Shaping a minibinder against a blue copper protein domain

A phenylalanine on a short helix, next to a tryptophan, is the most distinctive residue of this site on a blue (type 1) copper domain-containing protein. The binder is a helical miniprotein of 85 residues. All structures and binding outcomes here come from computation, not measurement.

Target: MTDELAYEPKRIQVEAGTTVTFENIGNVSHTVTAYEDKLPEGAEYFASGGFDSEQVARNAWFGKAGGVISSNETYEQAFEVPGRYEYFCIPHEPAGMVGTVVVGQ

Starting binder: QSIEELFKEFEKLAKEPEVEKKMLNNRKYYDAFNIYVILKEAYENGKKKSLIRHAKRAIKKLKWDDPELKKIRKELEKMLKKLEQ

The predicted pose of the binder on its target:
Amino acid sequence: MTDELAYEPKRIQVEAGTTVTFENIGNVSHTVTAYEDKLPEGAEYFASGGFDSEQVARNAWFGKAGGVISSNETYEQAFEVPGRYEYFCIPHEPAGMVGTVVVGQ
Amino acid sequence: QSIEELFKEFEKLAKEPEVEKKMLNNRKYYDAFNIYVILKEAYENGKKKSLIRHAKRAIKKLKWDDPELKKIRKELEKMLKKLEQ
Repeated sequence: MTDELAYEPKRIQVEAGTTVTFENIGNVSHTVTAYEDKLPEGAEYFASGGFDSEQVARNAWFGKAGGVISSNETYEQAFEVPGRYEYFCIPHEPAGMVGTVVVGQ
Repeated sequence: QSIEELFKEFEKLAKEPEVEKKMLNNRKYYDAFNIYVILKEAYENGKKKSLIRHAKRAIKKLKWDDPELKKIRKELEKMLKKLEQ
């Protein structure tokens, strides 16, 4: 995650069971928040801060910075179910800060 | 009016019960608040041009289709203009 409001790389491909580490290498704070309707069937919802749904994650962010990944912090997520996962940064979604993990079999 | 005063007034507005409810439950209001966050981040990072550019594009993209949203747009545009000076 960067001060250019981007996940780098924007798209990655991994094998099922891979743990992906999201690192904030900039000074601007970010989140990793799954689009709940863009998860493979059977996949568990994920968000930095450990929220159980997209709406809960968005509510926790608003005014309270819930789920924030600060400068030099990391968030780890294991991807067990094959498929396409789409996620975003809550405060920077209006700027198009979105990313994709494609999980193979 | 200084940019710091604009930020303070916007945060005060965002905490009003009717406005806060809309920002939690209306995607356009939620997005408008987050554009404010980007503008504040730009200021806090030395008027970083990339953040200013992102906020400007987001303002142009959002559909400002009711009178309260249009008032919020005007406040965001004041902040943007201050940052571009």

That phenylalanine is the target's Phe62, and its neighbour is Trp61. The site continues through the target's Ile90 to Ala95 and an acidic loop carrying Asp3 and Glu4. Each round alters the binder and is compared with the baseline, the best design so far.

Round 1. Arg27Gly + Glu41Ile is predicted to impair binding severely. In the baseline, binder Arg27 forms a salt bridge with target Glu93, while binder Glu41 lies against target Val28 and hydrogen-bonds to His92. The variant cannot be placed reliably on the target. Losing these polar links may be responsible, though glycine can also weaken a helix.

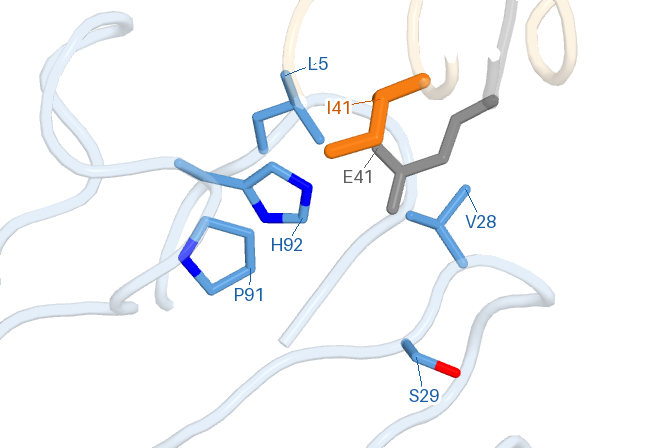
Glu41Ile near target Val28 and His92, with the old side chain gray, the new one orange and target residues blue. These views use one predicted model apiece and draw its polar contacts as dashes; the text goes by what most predictions agree on, which may be fewer bonds.

Round 2. Asn34Met is computed to be neutral. Asn34, in the binder's third helix, hydrogen-bonds to target Trp61 and the Ile90 backbone. Methionine gives up those bonds but rests against Trp61, Pro91 and Pro94, while binder Tyr30 and Ile35 lose some contact. Nonpolar packing may offset the losses.

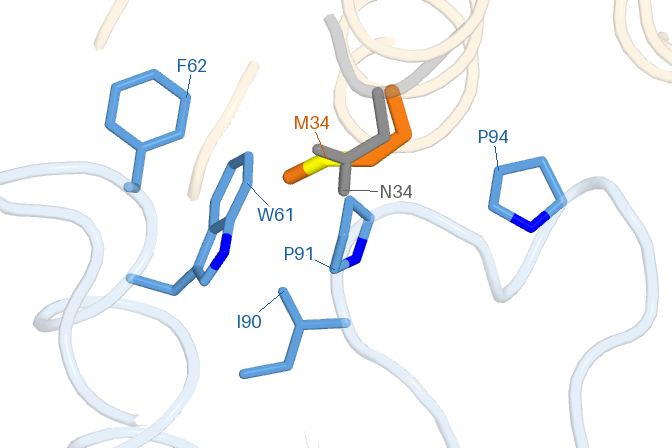
Asn34Met among target Trp61, Ile90, Pro91 and Pro94.

Round 3. Tyr30Phe + Phe33Tyr is favored by the calculation and becomes the baseline. Binder residue 30 loses its hydrogen bond to the target's Arg58 backbone but stays against Arg58, Phe62 and Ile90. Tyr33 now reaches Trp61 as well as Phe62, and binder Lys15 also meets Phe62. Fuller coverage of the aromatic pair is a plausible cause, but neither change can be credited alone.

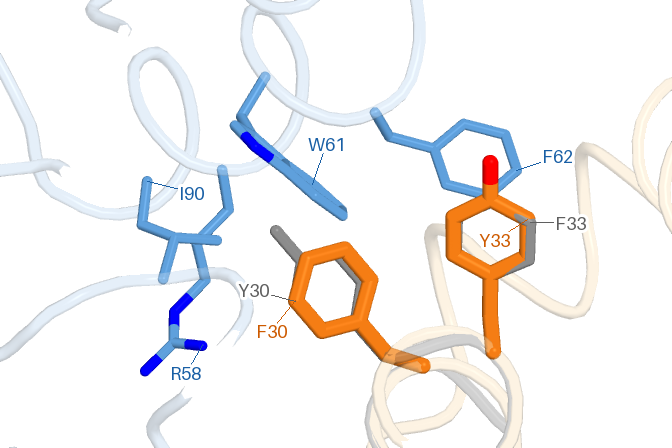
Tyr30Phe + Phe33Tyr beside target Arg58, Trp61, Phe62 and Ile90.

Round 4. The calculation strongly disfavors Ile38Tyr. Binder Ile38 sits against target His92, and with tyrosine no dependable complex emerges. The long, rigid ring probably exceeds the space available.

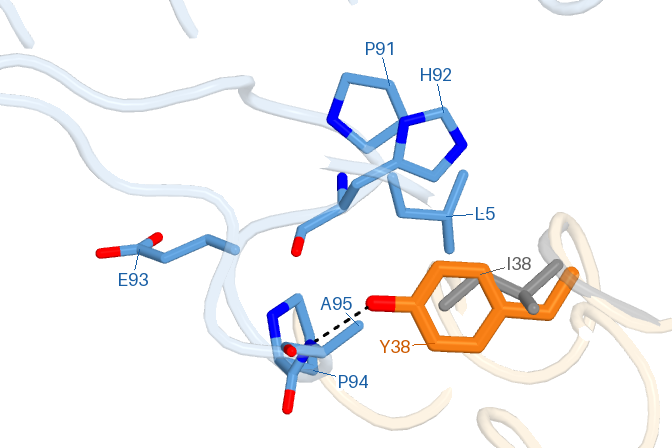
Ile38Tyr near target Pro91, His92 and Pro94.

Round 5. Ala14Tyr is computed to be highly unfavorable. Either residue, on the binder's first helix, only grazes target Phe62, yet with tyrosine the binder's Lys15, Leu24 and Phe30 all lose contact with that ring. The added bulk seems to disturb the surrounding packing.

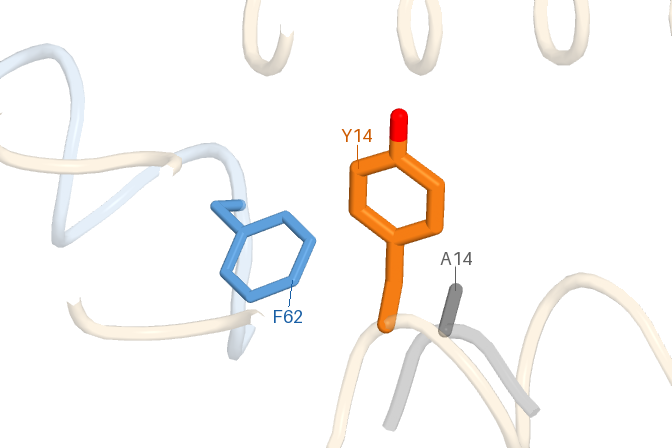
Ala14Tyr near target Phe62.

Round 6. Ser50Asp leaves predicted binding about the same. Ser50, on the binder's fourth helix, hydrogen-bonds to target Glu4, whereas aspartate puts a like charge beside it. Water may screen the repulsion at this edge of the interface.

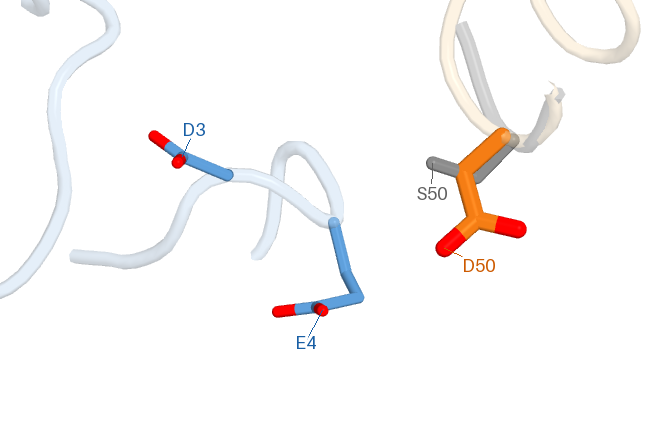
Ser50Asp beside target Asp3 and Glu4.

Round 7. Leu24Phe is disfavored by the calculation. Both side chains, on the binder's second helix, lie against target Asn59 and Phe62. The larger ring finds no new partner, and binder Lys15 loses Phe62, which suggests crowding.

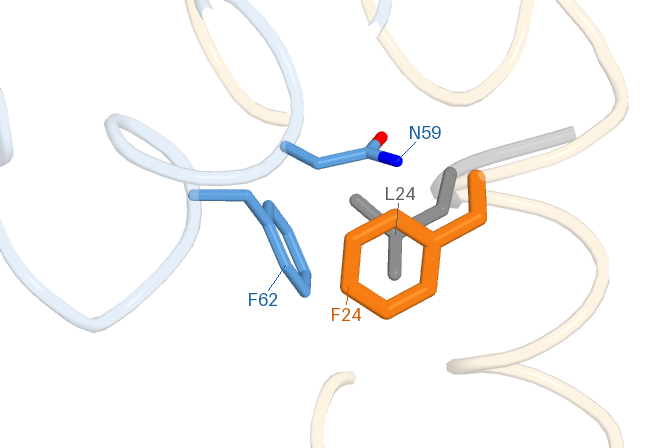
Leu24Phe beside target Asn59 and Phe62.

Round 8. Glu20Tyr + Asn45Asp is predicted to impair binding. Binder Tyr20 touches target Phe62 as the glutamate does, but Lys15 again loses that contact. In a binder loop, Asn45 only brushes target Asn27 and Val28, while Asp45 approaches the like-charged Asp3. Bulk, repulsion or both could be at work.

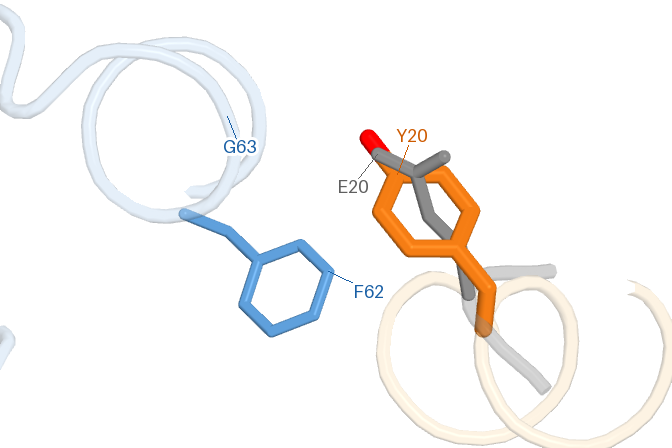
Glu20Tyr near target Phe62 and Gly63.

Round 9. For Tyr33Leu, the computed result is strongly unfavorable. Leucine keeps target Phe62 but no longer reaches Trp61, and binder Lys15 also parts from Phe62. A broad, flat ring appears better able to span both aromatic residues.

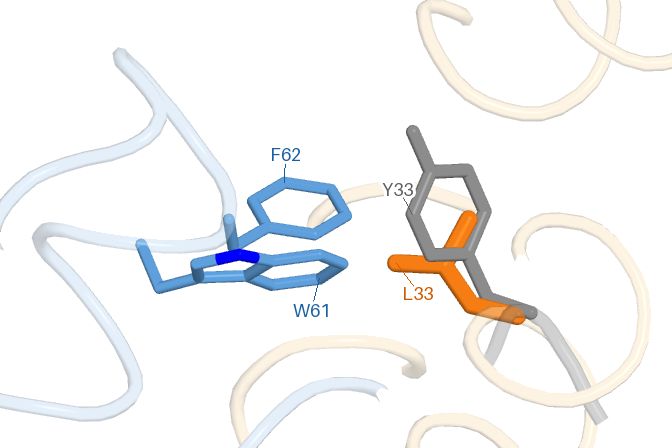
Tyr33Leu beside target Trp61 and Phe62.

Round 10. Asn34Val + His54Val is computed to be unfavorable. Val34 keeps the packing on target Trp61, Pro91 and Pro94 but cannot hydrogen-bond to Ile90. Val54, in the binder's fourth helix, loses the histidine's bond to the target's Glu4 backbone and trades Leu5 for Pro94. Several neighbouring contacts rearrange too. Valine is a poor helix former, which could matter at either position.

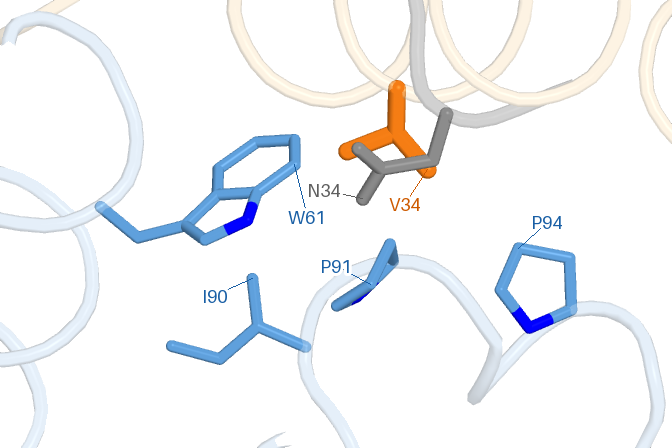
Asn34Val among target Trp61, Ile90, Pro91 and Pro94.

Round 11. Glu20Ala is predicted to improve binding and is carried into the baseline. Residue 20, on the binder's second helix, touches target Phe62 before and after, so the contacts alone do not explain the gain. A small, helix-friendly side chain may suit that nonpolar ring better than a charged one.

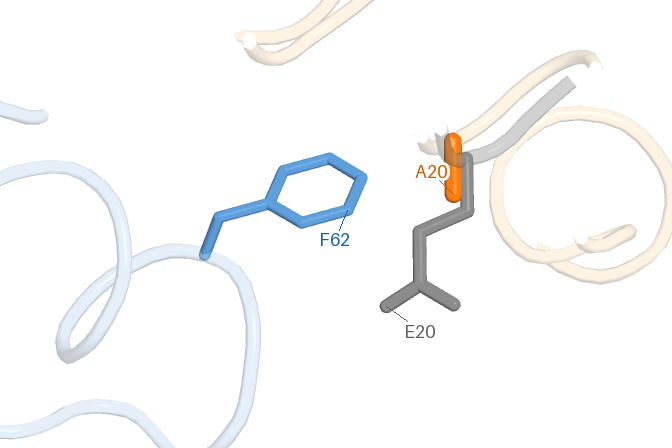
Glu20Ala beside target Phe62.

Round 12. Leu24Phe + Arg27Tyr is heavily disfavored by the calculation. Binder residue 24 stays against target Asn59 and Phe62 but loses a backbone hydrogen bond to Gln55. Tyr27 gives up the salt bridge to target Glu93 and finds no lasting partner. Leu24Phe is unfavorable alone in round 7, and the missing bridge may add to that cost.

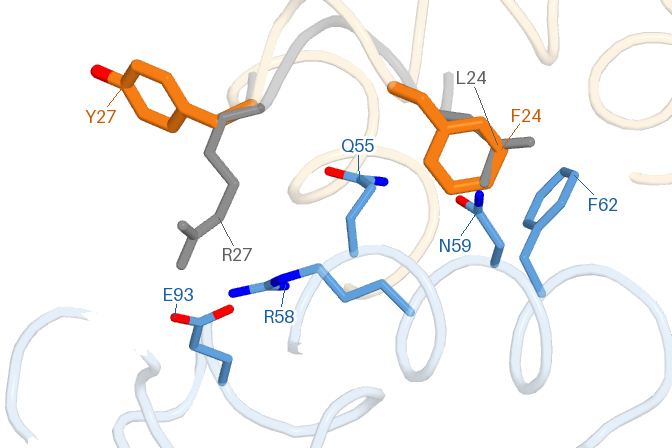
Leu24Phe + Arg27Tyr near target Gln55, Asn59, Phe62 and Glu93.

Round 13. Ser50Thr makes no appreciable difference to computed binding. Threonine rests against target Glu4 in place of serine's hydrogen bond. As in round 6, that bond appears dispensable.

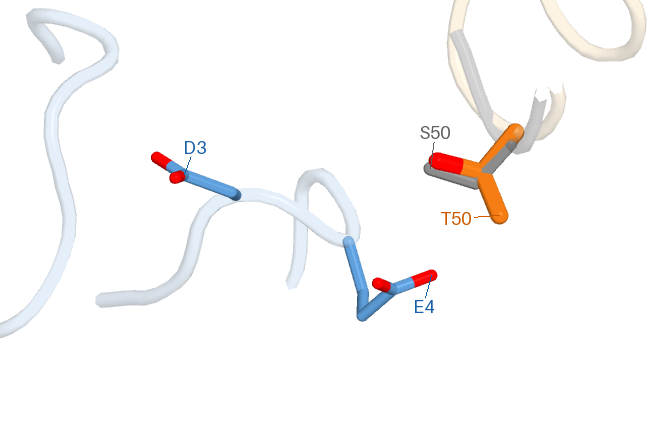
Ser50Thr beside target Asp3 and Glu4.

Round 14. The calculation is indifferent to Tyr29Leu. Although it lies in the binder's third helix among interface residues, neither side chain holds a persistent contact with the target.

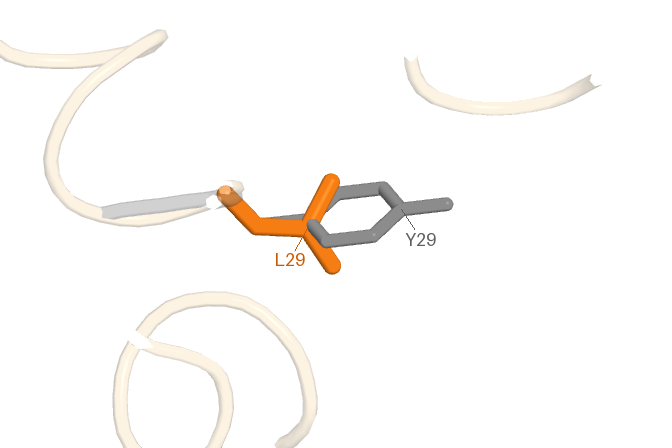
Tyr29Leu, with no target residue near enough to draw.

Round 15. Ile35Met is computed to be neutral. Binder Ile35 leans on target Pro94, while methionine only skims it. This contact seems to contribute little.

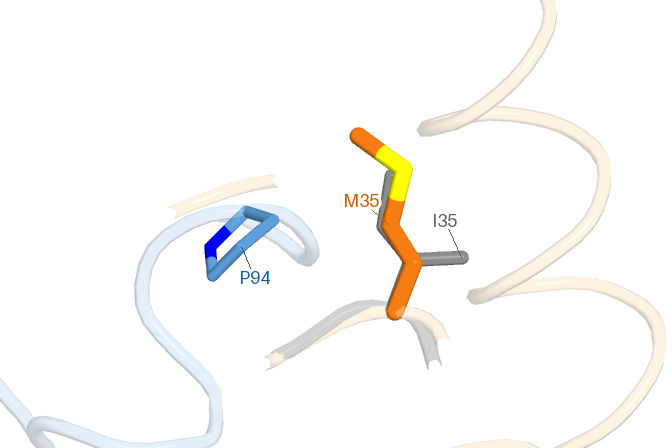
Ile35Met near target Pro94.

Round 16. A large loss of binding is predicted for Met23Glu + Glu41Pro. In the baseline, binder Met23 covers target Phe62 and Glu41 hydrogen-bonds to His92. The variant's position on the target is uncertain. Glutamate would bring charge to a nonpolar ring, and proline would remove the hydrogen bond and strain the third helix; their effects cannot be separated.

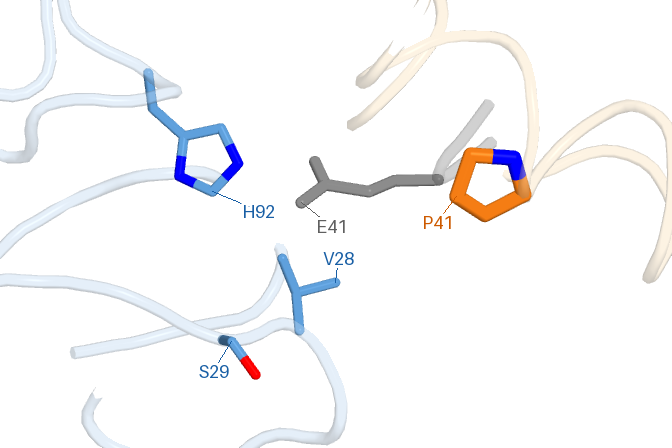
Glu41Pro near target Val28, Ser29 and His92, with the variant laid onto the earlier design's pose.

Round 17. Phe30Tyr + Tyr33Trp is computed to be very unfavorable. Tyr30 regains its bond to the target's Arg58 backbone but loses Trp61 and Phe62, and Trp33 touches only Phe62. Binder Lys15 and Ala20 also separate from Phe62. The larger pair seems to loosen the fit around the target's rings.

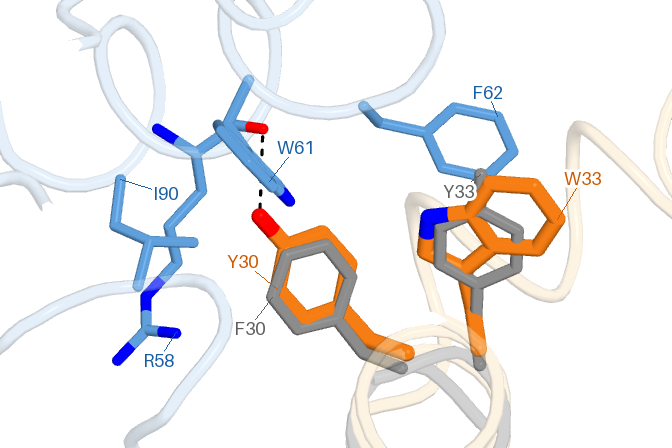
Phe30Tyr + Tyr33Trp beside target Arg58, Trp61, Phe62 and Ile90.

Round 18. The calculation sharply disfavors Asn34Tyr. Binder Asn34 nestles among target Trp61, Pro91 and Pro94, and tyrosine yields no trustworthy binding arrangement. Methionine, tolerated in round 2, can bend to fit, whereas a rigid ring presumably cannot.

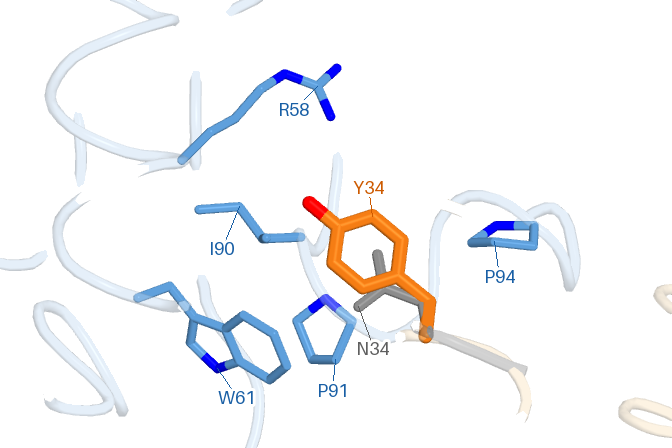
Asn34Tyr among target Trp61, Ile90, Pro91 and Pro94.

Round 19. Asn34Ala is computed to be favorable and becomes the baseline. Alanine keeps target Pro91 and Pro94 but gives up Trp61 and the hydrogen bond to Ile90, and binder Phe30 loses Phe62. Lost contacts do not explain a gain. Alanine may stabilize the helix and avoid burying a polar group in a tight space.

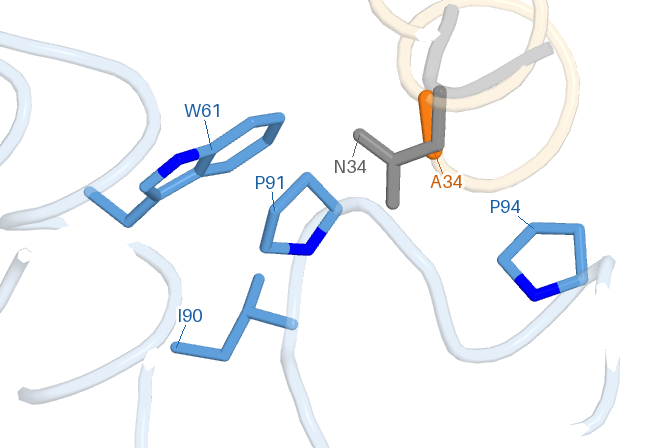
Asn34Ala among target Trp61, Ile90, Pro91 and Pro94.

The best design overall carries Glu20Ala + Tyr30Phe + Phe33Tyr + Asn34Ala. It is predicted to bind far better than the starting binder, with a confidently modelled interface.

Final binder: QSIEELFKEFEKLAKEPEVAKKMLNNRKYFDAYAIYVILKEAYENGKKKSLIRHAKRAIKKLKWDDPELKKIRKELEKMLKKLEQ

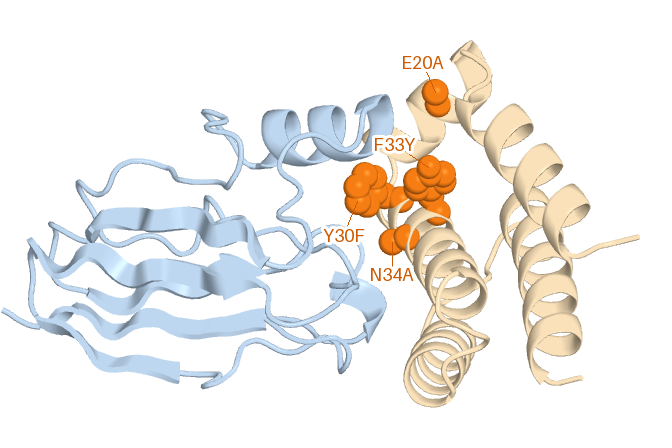
The final complex, with the target pale blue, the binder pale orange and the side chains that differ from the start as orange spheres.

The predictions favor a snug, largely nonpolar cover for the target's Trp61 and Phe62. Binder Lys15, Ala20, Met23 and Leu24 surround Phe62, Phe30 meets Trp61, and Tyr33 spans both. Against target Pro91 and Pro94 they favor alanine at binder position 34, and against His92, the compact Ile38.

The favored designs also retain binder Arg27 paired with target Glu93, Glu41 bonded to His92, and His54 bonded to the Glu4 backbone, although these residues are only ever changed alongside others. Binder positions 29, 35 and 50 tolerate the replacements tried.

The calculations argue against aromatic bulk at binder positions 14, 24, 34 and 38, and against leucine at 33. On this target, they tend to reward a close fit over larger side chains or extra hydrogen bonds.